# Fitting a minibinder to the strands and loops of SecD

The surface to be covered on preprotein translocase subunit SecD from Gemmata, possibly a single domain of that protein, combines exposed strands with neighbouring loops. It offers hydrophobic side chains, scattered charges and backbone groups free to form hydrogen bonds.

Target sequence: MIALLQASVLAVSSFGFGAPVLADRADEKVKVEFRRAETKNAEGLVEAKVEGTRTKVYLHKEADATNKDIASARVFEDDNKKVLIEVTFTKDGAKKIATLSGEHKGKPVAVVIDGKVVCAPVLRAPLTDKAQISGQFTKDEAEKIVKGLTAS

Starting binder, 92 residues: MKKKEKKQLRALRKVLRKYLNPKVYVYADSDKSTFSIFIFYPSEDDDDLPIYFSSTSFKDLLKQLYEYFGEEADDPNYKEVLDFLLKFIKEQ

Modelled complex:
């Protein structure tokens, strides 16, 4: 049903080589999006469940920040052995995130990894150049995500 | 992060866990430039969205928390948290 939109993009992308974009290249292995979200449904929003919970959020269709806005990422564990992903934004990415978090204060911002909402914290102040992602992932899963976020 | 701030952050975590939710997570960046707190909303259900606070200034982080809990000060537990936050803010 939706395949026509993807096929149209591939047809437009049939530049001089006549071949589709190479799928699953390292730099596109794991897709991340930071999306404004709402706690109540409205026209034009996409319903999504936060992984590992029963909570639903309603995503704006356009991503506010993506992989190209990430300079680096790493896995670490806190004192309680909880696995976290720390993302460091590029200078341009940090500006996008600061604007987003300032204008969307008190509302959730969803972190979407390969189409799944891994967390959607309510932001109470503008973010800086780093963010911590807390989700339902093992250390091995987090390491795969980090490698895929900045693969190029 | 300064030694005083580390001690105050631990005390803050204990207060938040005591009066709100034992699952409160507190993180300070190892390069000492960012303080981050996830607070799970005090409820009997873990389905509430966490609230994320972050700042490069510990005093600013405390002010963000004070503003937030002041919006919902009807809960006696929030009053205890507000009292501790004011104390820490004055010590900065």
């Amino acid at each position: 049903m939706i395949a026509l939109l993807q096929a149209s993009v591939l047809a437009v992308s049939s530049f001089g080589f006549g071949a589709p974009v190479l799928a699953d290249r390292a730099d596109e292995k794991v897709k991340v999006e930071f999306r404004r979200a709402e706690t109540k449904n409205a026209e034009g929003l996409v319903e999504a469940k936060v992984e590992g919970t029963r909570t639903k959020v309603y995503l704006h269709k356009e991503a506010d920040a993506t992989n190209k806005d990430i300079a680096s990422a790493r896995v670490f564990e806190d004192d309680n052995k909880k696995v976290l992903i720390e993302v460091t934004f590029t200078k341009d990415g940090a500006k996008k995130i600061a604007t987003l978090s300032g204008e969307h204060k008190g509302k959730p911002v969803a972190v979407v990894i390969d189409g799944k909402v891994v967390c959607a914290p309510v932001l109470r102040a503008p973010l800086t150049d780093k963010a911590q992602i807390s989700g339902q992932f093992t250390k091995d899963e987090a390491e795969k995500i980090v490698k895929g976020l900045t693969a190029s | 992060m300064k030694k005083k701030e580390k001690k105050q952050l631990r005390a803050l975590r204990k207060v938040l866990r005591k009066y709100l939710n034992p699952k409160v997570y507190v993180y300070a960046d190892s390069d000492k430039s960012t303080f981050s707190i996830f607070i799970f909303y005090p409820s009997e259900d873990d389905d509430d969205l966490p609230i994320y606070f972050s700042s490069t200034s510990f005093k600013d982080l405390l002010k963000q928390l004070y503003e937030y809990f002041g919006e919902e000060a009807d809960d006696p537990n929030y009053k205890e948290v507000l009292d501790f936050l004011l104390k820490f803010i004055k010590e900065q």

All structures and outcomes here are computed predictions, not measurements from an assay. Each mutant is made from the best design so far and compared with it, and every swap is in the binder.

## The third strand and first helix

Problem: What does tyrosine 52 to phenylalanine do in the third strand?

Solution: The predicted effect is neutral, so the start stays. Phe52 gives up a hydrogen bond to target Gln132 and contact with Pro121, but keeps the backbone pairing with target Val122 and Arg124 and the packing against Leu123 and Leu127. The hydroxyl seems dispensable.

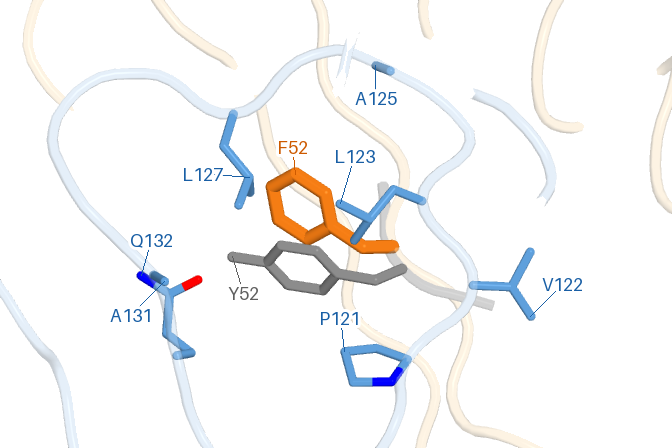
Tyrosine 52 to phenylalanine near target Leu123, Leu127 and Gln132, with the old side chain gray, the new one orange and target residues blue. Here and below, any dashes link polar atoms that lie close in one sampled model; the discussion ignores those that don't recur across predictions.

Problem: How does lysine 14 to serine, in the first helix, fare?

Solution: Predicted affinity holds steady, and the swap is dropped. Neither side chain has a lasting contact with the target.

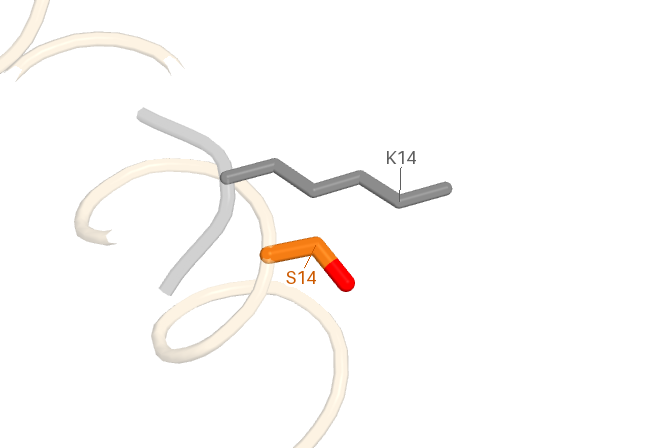
Lysine 14 to serine, with no target residue near enough to draw.

Problem: And next door, arginine 13 to histidine?

Solution: No real change is predicted, so arginine stays. Both residues only graze target Asn80.

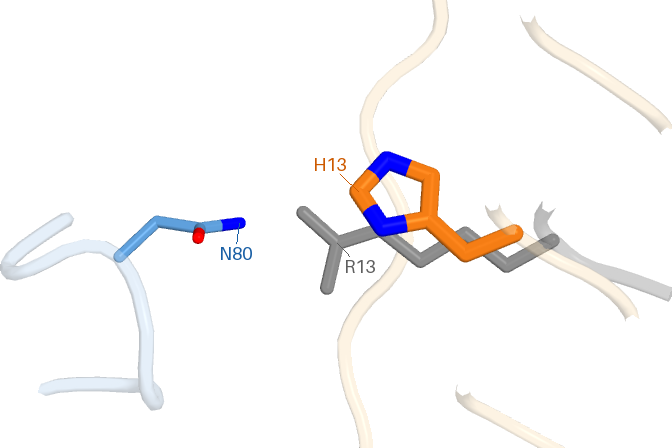
Arginine 13 to histidine beside target Asn80.

## The third strand and second helix

Problem: What follows from serine 54 to glutamine in the third strand?

Solution: The swap is expected to enhance affinity and is carried forward. Serine scarcely reaches target Ala125 and Leu127. The longer glutamine lies against Leu127 and hydrogen-bonds to target Thr128 and to the backbone of Thr128 and Lys130. Reach and an amide probably both help.

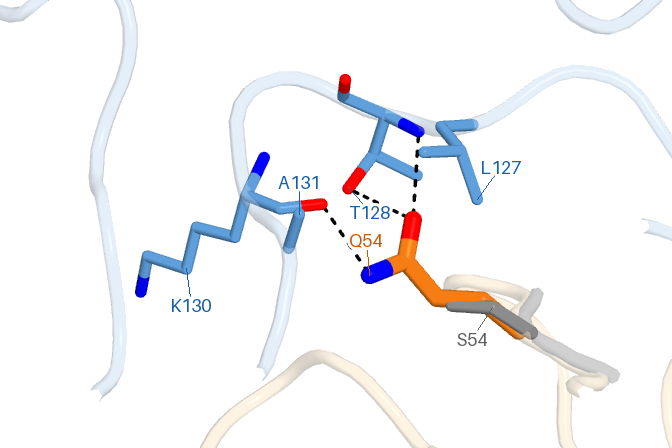
Serine 54 to glutamine by target Leu127, Thr128 and Lys130.

Problem: What about glutamine 54 to glutamate, which has nearly the same shape?

Solution: The predicted loss is large, and glutamine stays. Glutamate keeps a hydrogen bond to target Thr128 but loses the backbone bonds and the Leu127 packing. A likely reason is that a carboxylate cannot donate hydrogen bonds to backbone carbonyls, as an amide can.

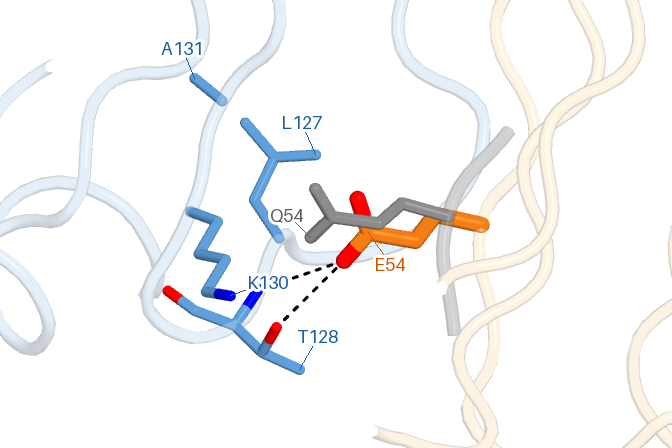
Glutamine 54 to glutamate by target Leu127, Thr128 and Lys130.

Problem: How does glutamine 54 to serine combine with glutamine 64 to leucine in the second helix?

Solution: Predicted affinity decreases, and neither swap is kept. Leu64 rests on target Ala125, but serine forfeits the bonds to target Thr128 and Lys130. The new hydrophobic contact apparently cannot compensate.

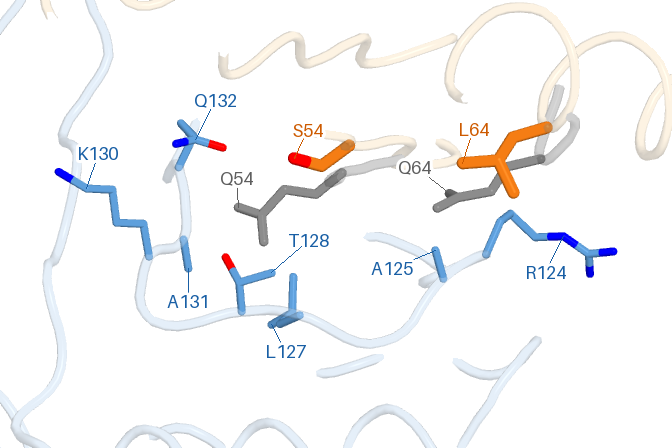
Glutamine 54 to serine and glutamine 64 to leucine near target Ala125, Leu127 and Thr128.

Problem: What happens with isoleucine 51 to aspartate in the third strand?

Solution: This mutant brings a predicted gain and becomes the best design so far. Isoleucine lies against target Val122 and Arg124. Aspartate leaves Val122 but forms a salt bridge with Arg124, while binder Glu71 loses its own. The arginine may be better served by an acid on the strand already paired with it.

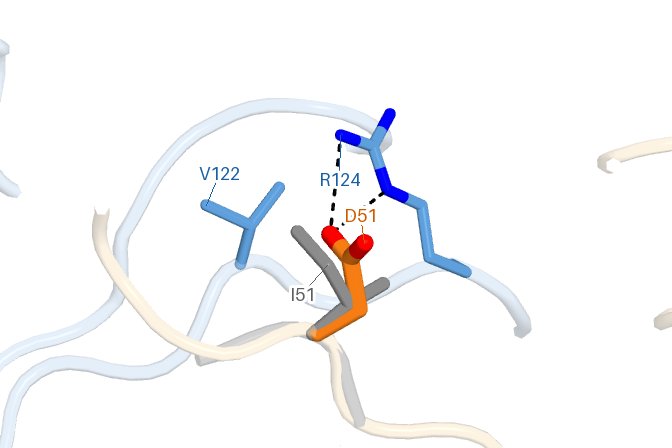
Isoleucine 51 to aspartate beside target Val122 and Arg124.

## The face of the binder's sheet

Problem: What comes of arginine 17 to asparagine in the first helix, with serine 36 to threonine in the second strand?

Solution: The predicted effect is negligible, and both are dropped. Position 17 loses a glancing contact with target Asn80, and position 36 only brushes target Gln132 either way.

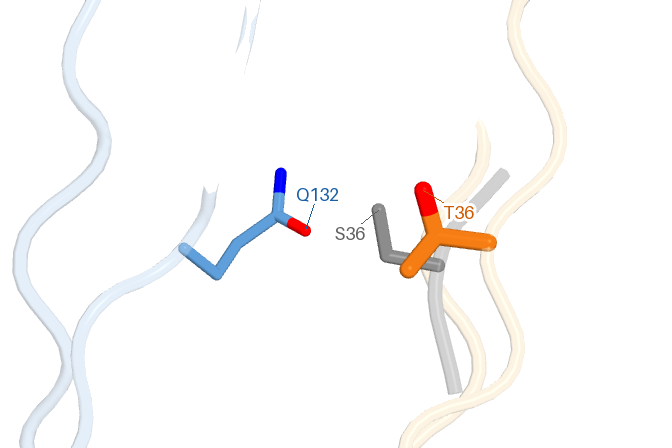
Serine 36 to threonine near target Gln132.

Problem: Consider phenylalanine 38 to leucine in the second strand, with aspartate 47 to glutamate in a loop. What changes?

Solution: Predicted affinity is about the same, so neither is adopted. Leucine makes little of the ring's contact with target Pro121, Gln132 and Ser134, and Glu47 loses a faint contact with target Thr55. Binder Tyr68 gains a hydrogen bond to target Arg124, which might offset this.

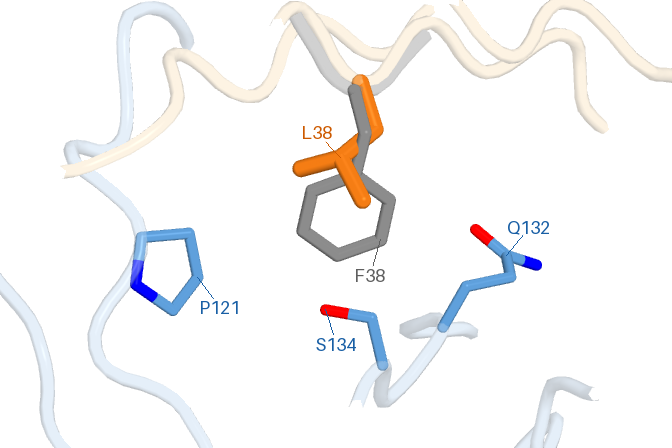
Phenylalanine 38 to leucine near target Pro121, Gln132 and Ser134.

Problem: How does tyrosine 27 to arginine fare in the first strand?

Solution: Neither gain nor loss is predicted, and tyrosine stays. The ring covers target Phe76, Leu84 and Gln132, while arginine keeps only Leu84, suggesting that broad coverage here is optional.

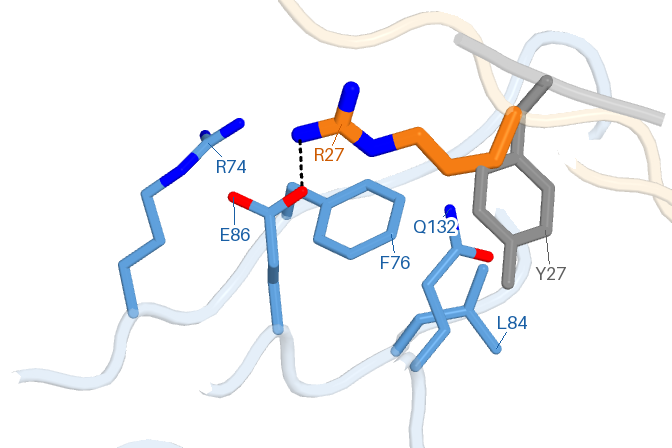
Tyrosine 27 to arginine near target Phe76, Leu84 and Gln132.

Problem: What about tyrosine 25 to arginine in the first strand, with tyrosine 52 to methionine?

Solution: The pair is predicted to diminish binding and is discarded. Arg25 loses tyrosine's contact with target Lys82, perhaps through charge repulsion. Met52 keeps the backbone pairing and hydrophobic contacts but lets go of target Gln132. The binder also shifts, and either swap could be responsible.

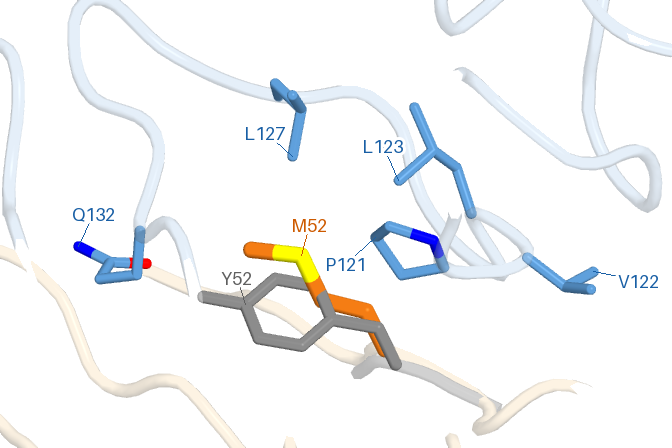
Tyrosine 52 to methionine near target Leu123, Leu127 and Gln132, with the old binder laid onto the new pose.

## The first strand and its surroundings

Problem: What if valine 26 to isoleucine accompanies tyrosine 27 to arginine?

Solution: Predicted affinity increases, and both swaps go forward. Ile26 just reaches target Asn80, where valine made no lasting contact. Arg27 leaves target Phe76 and Gln132, forming a salt bridge with Asp78 and hydrogen bonds to Ser134 and the Val83 backbone, despite the nearby positive Lys82. Since arginine alone made no difference, Ile26 may help the strand settle differently.

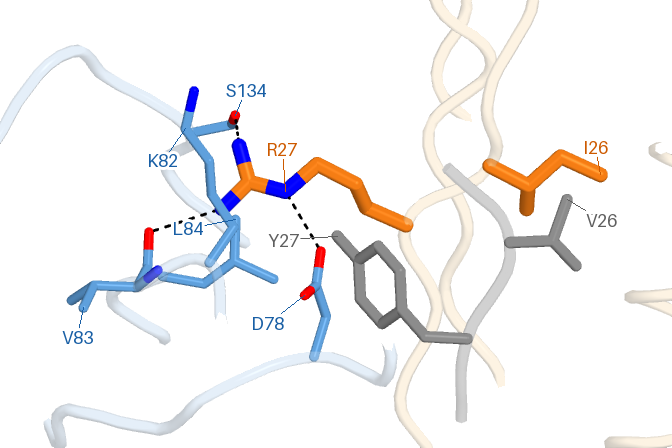
Tyrosine 27 to arginine and valine 26 to isoleucine near target Asp78, Lys82 and Ser134, with the old binder laid onto the new pose.

Problem: How do arginine 13 to leucine and phenylalanine 38 to glutamine fare together?

Solution: The predicted effect is negative, so both are dropped. Leu13 loses a marginal contact with target Asn80. Gln38 trades packing against target Pro121, Gln132 and Ser134 for a hydrogen bond to Ser134. Given the earlier tolerance of leucine, position 38 may prefer hydrophobic character, though neither swap is isolated.

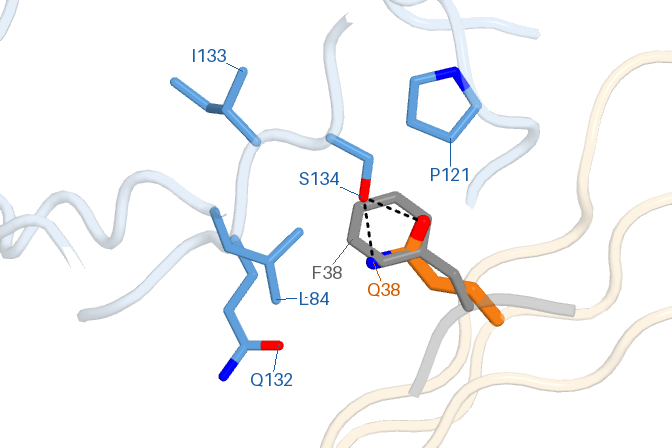
Phenylalanine 38 to glutamine near target Pro121, Gln132 and Ser134.

Problem: What follows from arginine 27 to alanine, with tyrosine 68 to phenylalanine in the second helix?

Solution: The pair is predicted to boost binding and is kept. Ala27 retains only the contact with target Leu84, while binder Tyr25 gains hydrogen bonds to target Asp78 and Asn80. Position 68 leans on target Arg124 with either ring. Alanine may make room for Tyr25, but the credit cannot be divided.

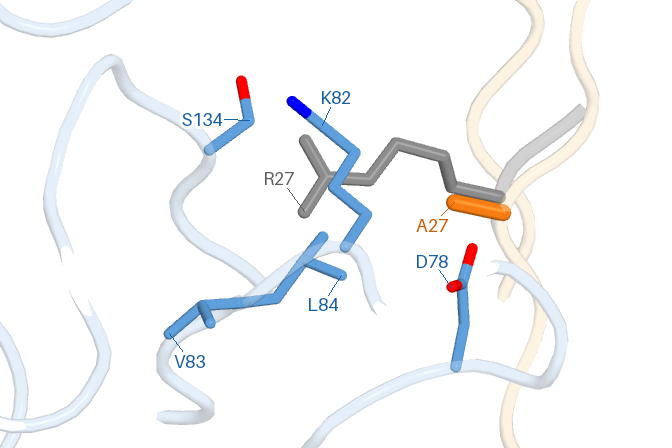
Arginine 27 to alanine near target Asp78, Lys82 and Leu84.

Problem: What does isoleucine 26 to proline do alongside alanine 27 to tyrosine?

Solution: This mutant is expected to reduce affinity and is set aside. Proline, which has no backbone NH, loses the backbone hydrogen bond to target Asn80. Tyr27 bonds to target Arg74 and covers Phe76 and Gln132, but binder Tyr25 loses both its hydrogen bonds. Either swap could unsettle the strand.

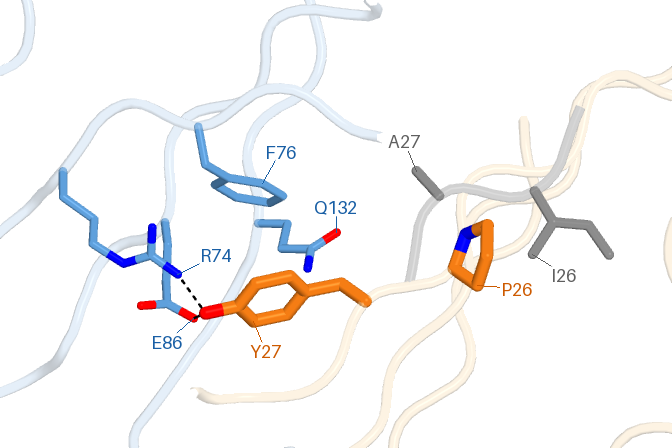
Alanine 27 to tyrosine and isoleucine 26 to proline near target Arg74, Phe76 and Gln132, with the old binder laid onto the new pose.

Problem: What about alanine 27 to arginine, with glutamate 71 to aspartate in the second helix?

Solution: There is a predicted loss, and neither swap stays. Neither acid at 71 holds the target. Arg27 lies on target Phe76 and Gln132 instead of pairing with Asp78, and binder Tyr25 again loses its hydrogen bonds, a plausible cause.

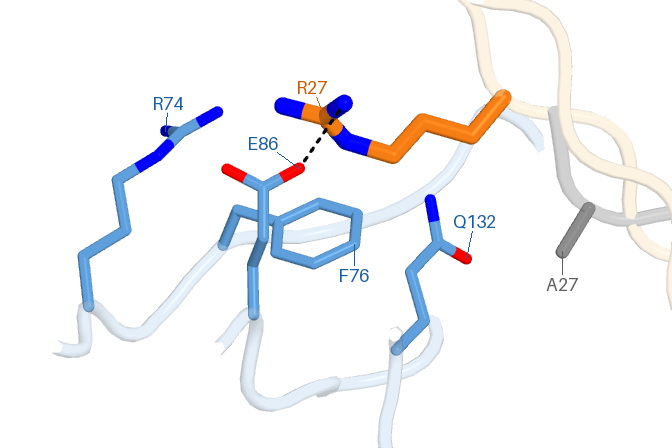
Alanine 27 to arginine near target Phe76 and Gln132, with the old binder laid onto the new pose.

Problem: And alanine 27 to arginine with aspartate 47 to asparagine?

Solution: Predicted affinity decreases sharply, so both are discarded. Arg27 rests on target Phe76, and Asn47 loses the backbone hydrogen bond to target Thr55. Binder Tyr25 also releases target Asn80, and binder Asp29 loses its salt bridge with target Arg74. These losses may add up, though they do not clearly explain the size of the drop.

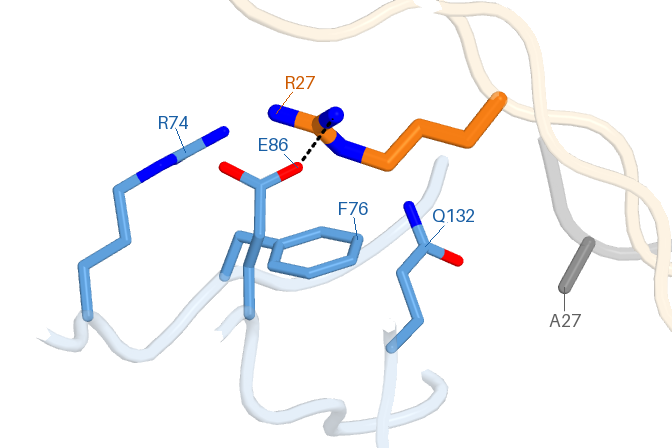
Alanine 27 to arginine near target Arg74 and Phe76, with the old binder laid onto the new pose.

Problem: What comes of tyrosine 25 to phenylalanine, with glutamate 44 to alanine in a loop?

Solution: The predicted effect is negative, and the pair is dropped. Phe25 lies against target Asp78 and Lys82 but cannot hydrogen-bond to Asp78 or Asn80. Ala44 loses only a fleeting contact with target Arg54, so the missing hydroxyl is the likelier cause.

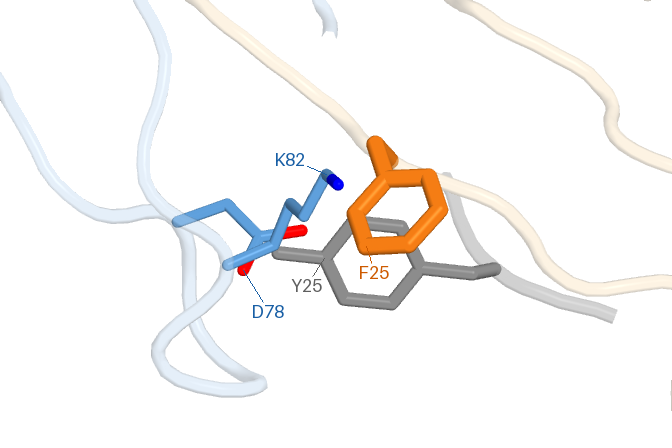
Tyrosine 25 to phenylalanine near target Asp78 and Lys82, with the old binder laid onto the new pose.

## The whole interface

The best design overall carries valine 26 to isoleucine, tyrosine 27 to alanine, isoleucine 51 to aspartate, serine 54 to glutamine and tyrosine 68 to phenylalanine. Its predicted gain over the start is large, and its interface is modelled with confidence.

Final binder: MKKKEKKQLRALRKVLRKYLNPKVYIAADSDKSTFSIFIFYPSEDDDDLPDYFQSTSFKDLLKQLYEFFGEEADDPNYKEVLDFLLKFIKEQ

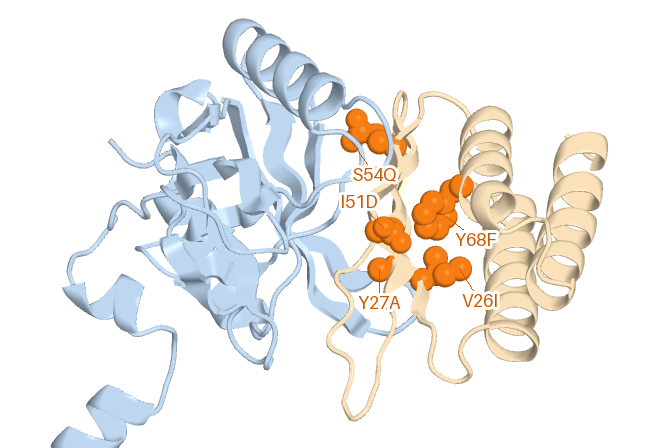
The final complex, with the target pale blue, the binder pale orange and side chains that differ from the start as orange spheres.

The predictions favor a binder whose residues 50 and 52 pair backbone to backbone with target Val122 and Arg124. Position 52 accepts either tyrosine or phenylalanine against target Leu123 and Leu127. Position 51 favors an acid for target Arg124, and position 54 a long, neutral amide for the backbone of target Thr128 and Lys130. Binder Leu49, never varied, covers target Val57, Pro108 and Val122.

Across the sheet, the predictions favor tyrosine at 25 for target Asp78 and Asn80, isoleucine at 26, a small residue at 27 over target Leu84, and a hydrophobic one at 38. Binder Asp29 and Asp31 meet target Arg74 and Lys130.

The clearest choice to avoid is glutamate at 54. On the weaker evidence of paired swaps, the predictions also disfavor proline at 26, glutamine at 38, removing the Tyr25 hydroxyl, and restoring bulk at 27 once Tyr25 has its hydrogen bonds.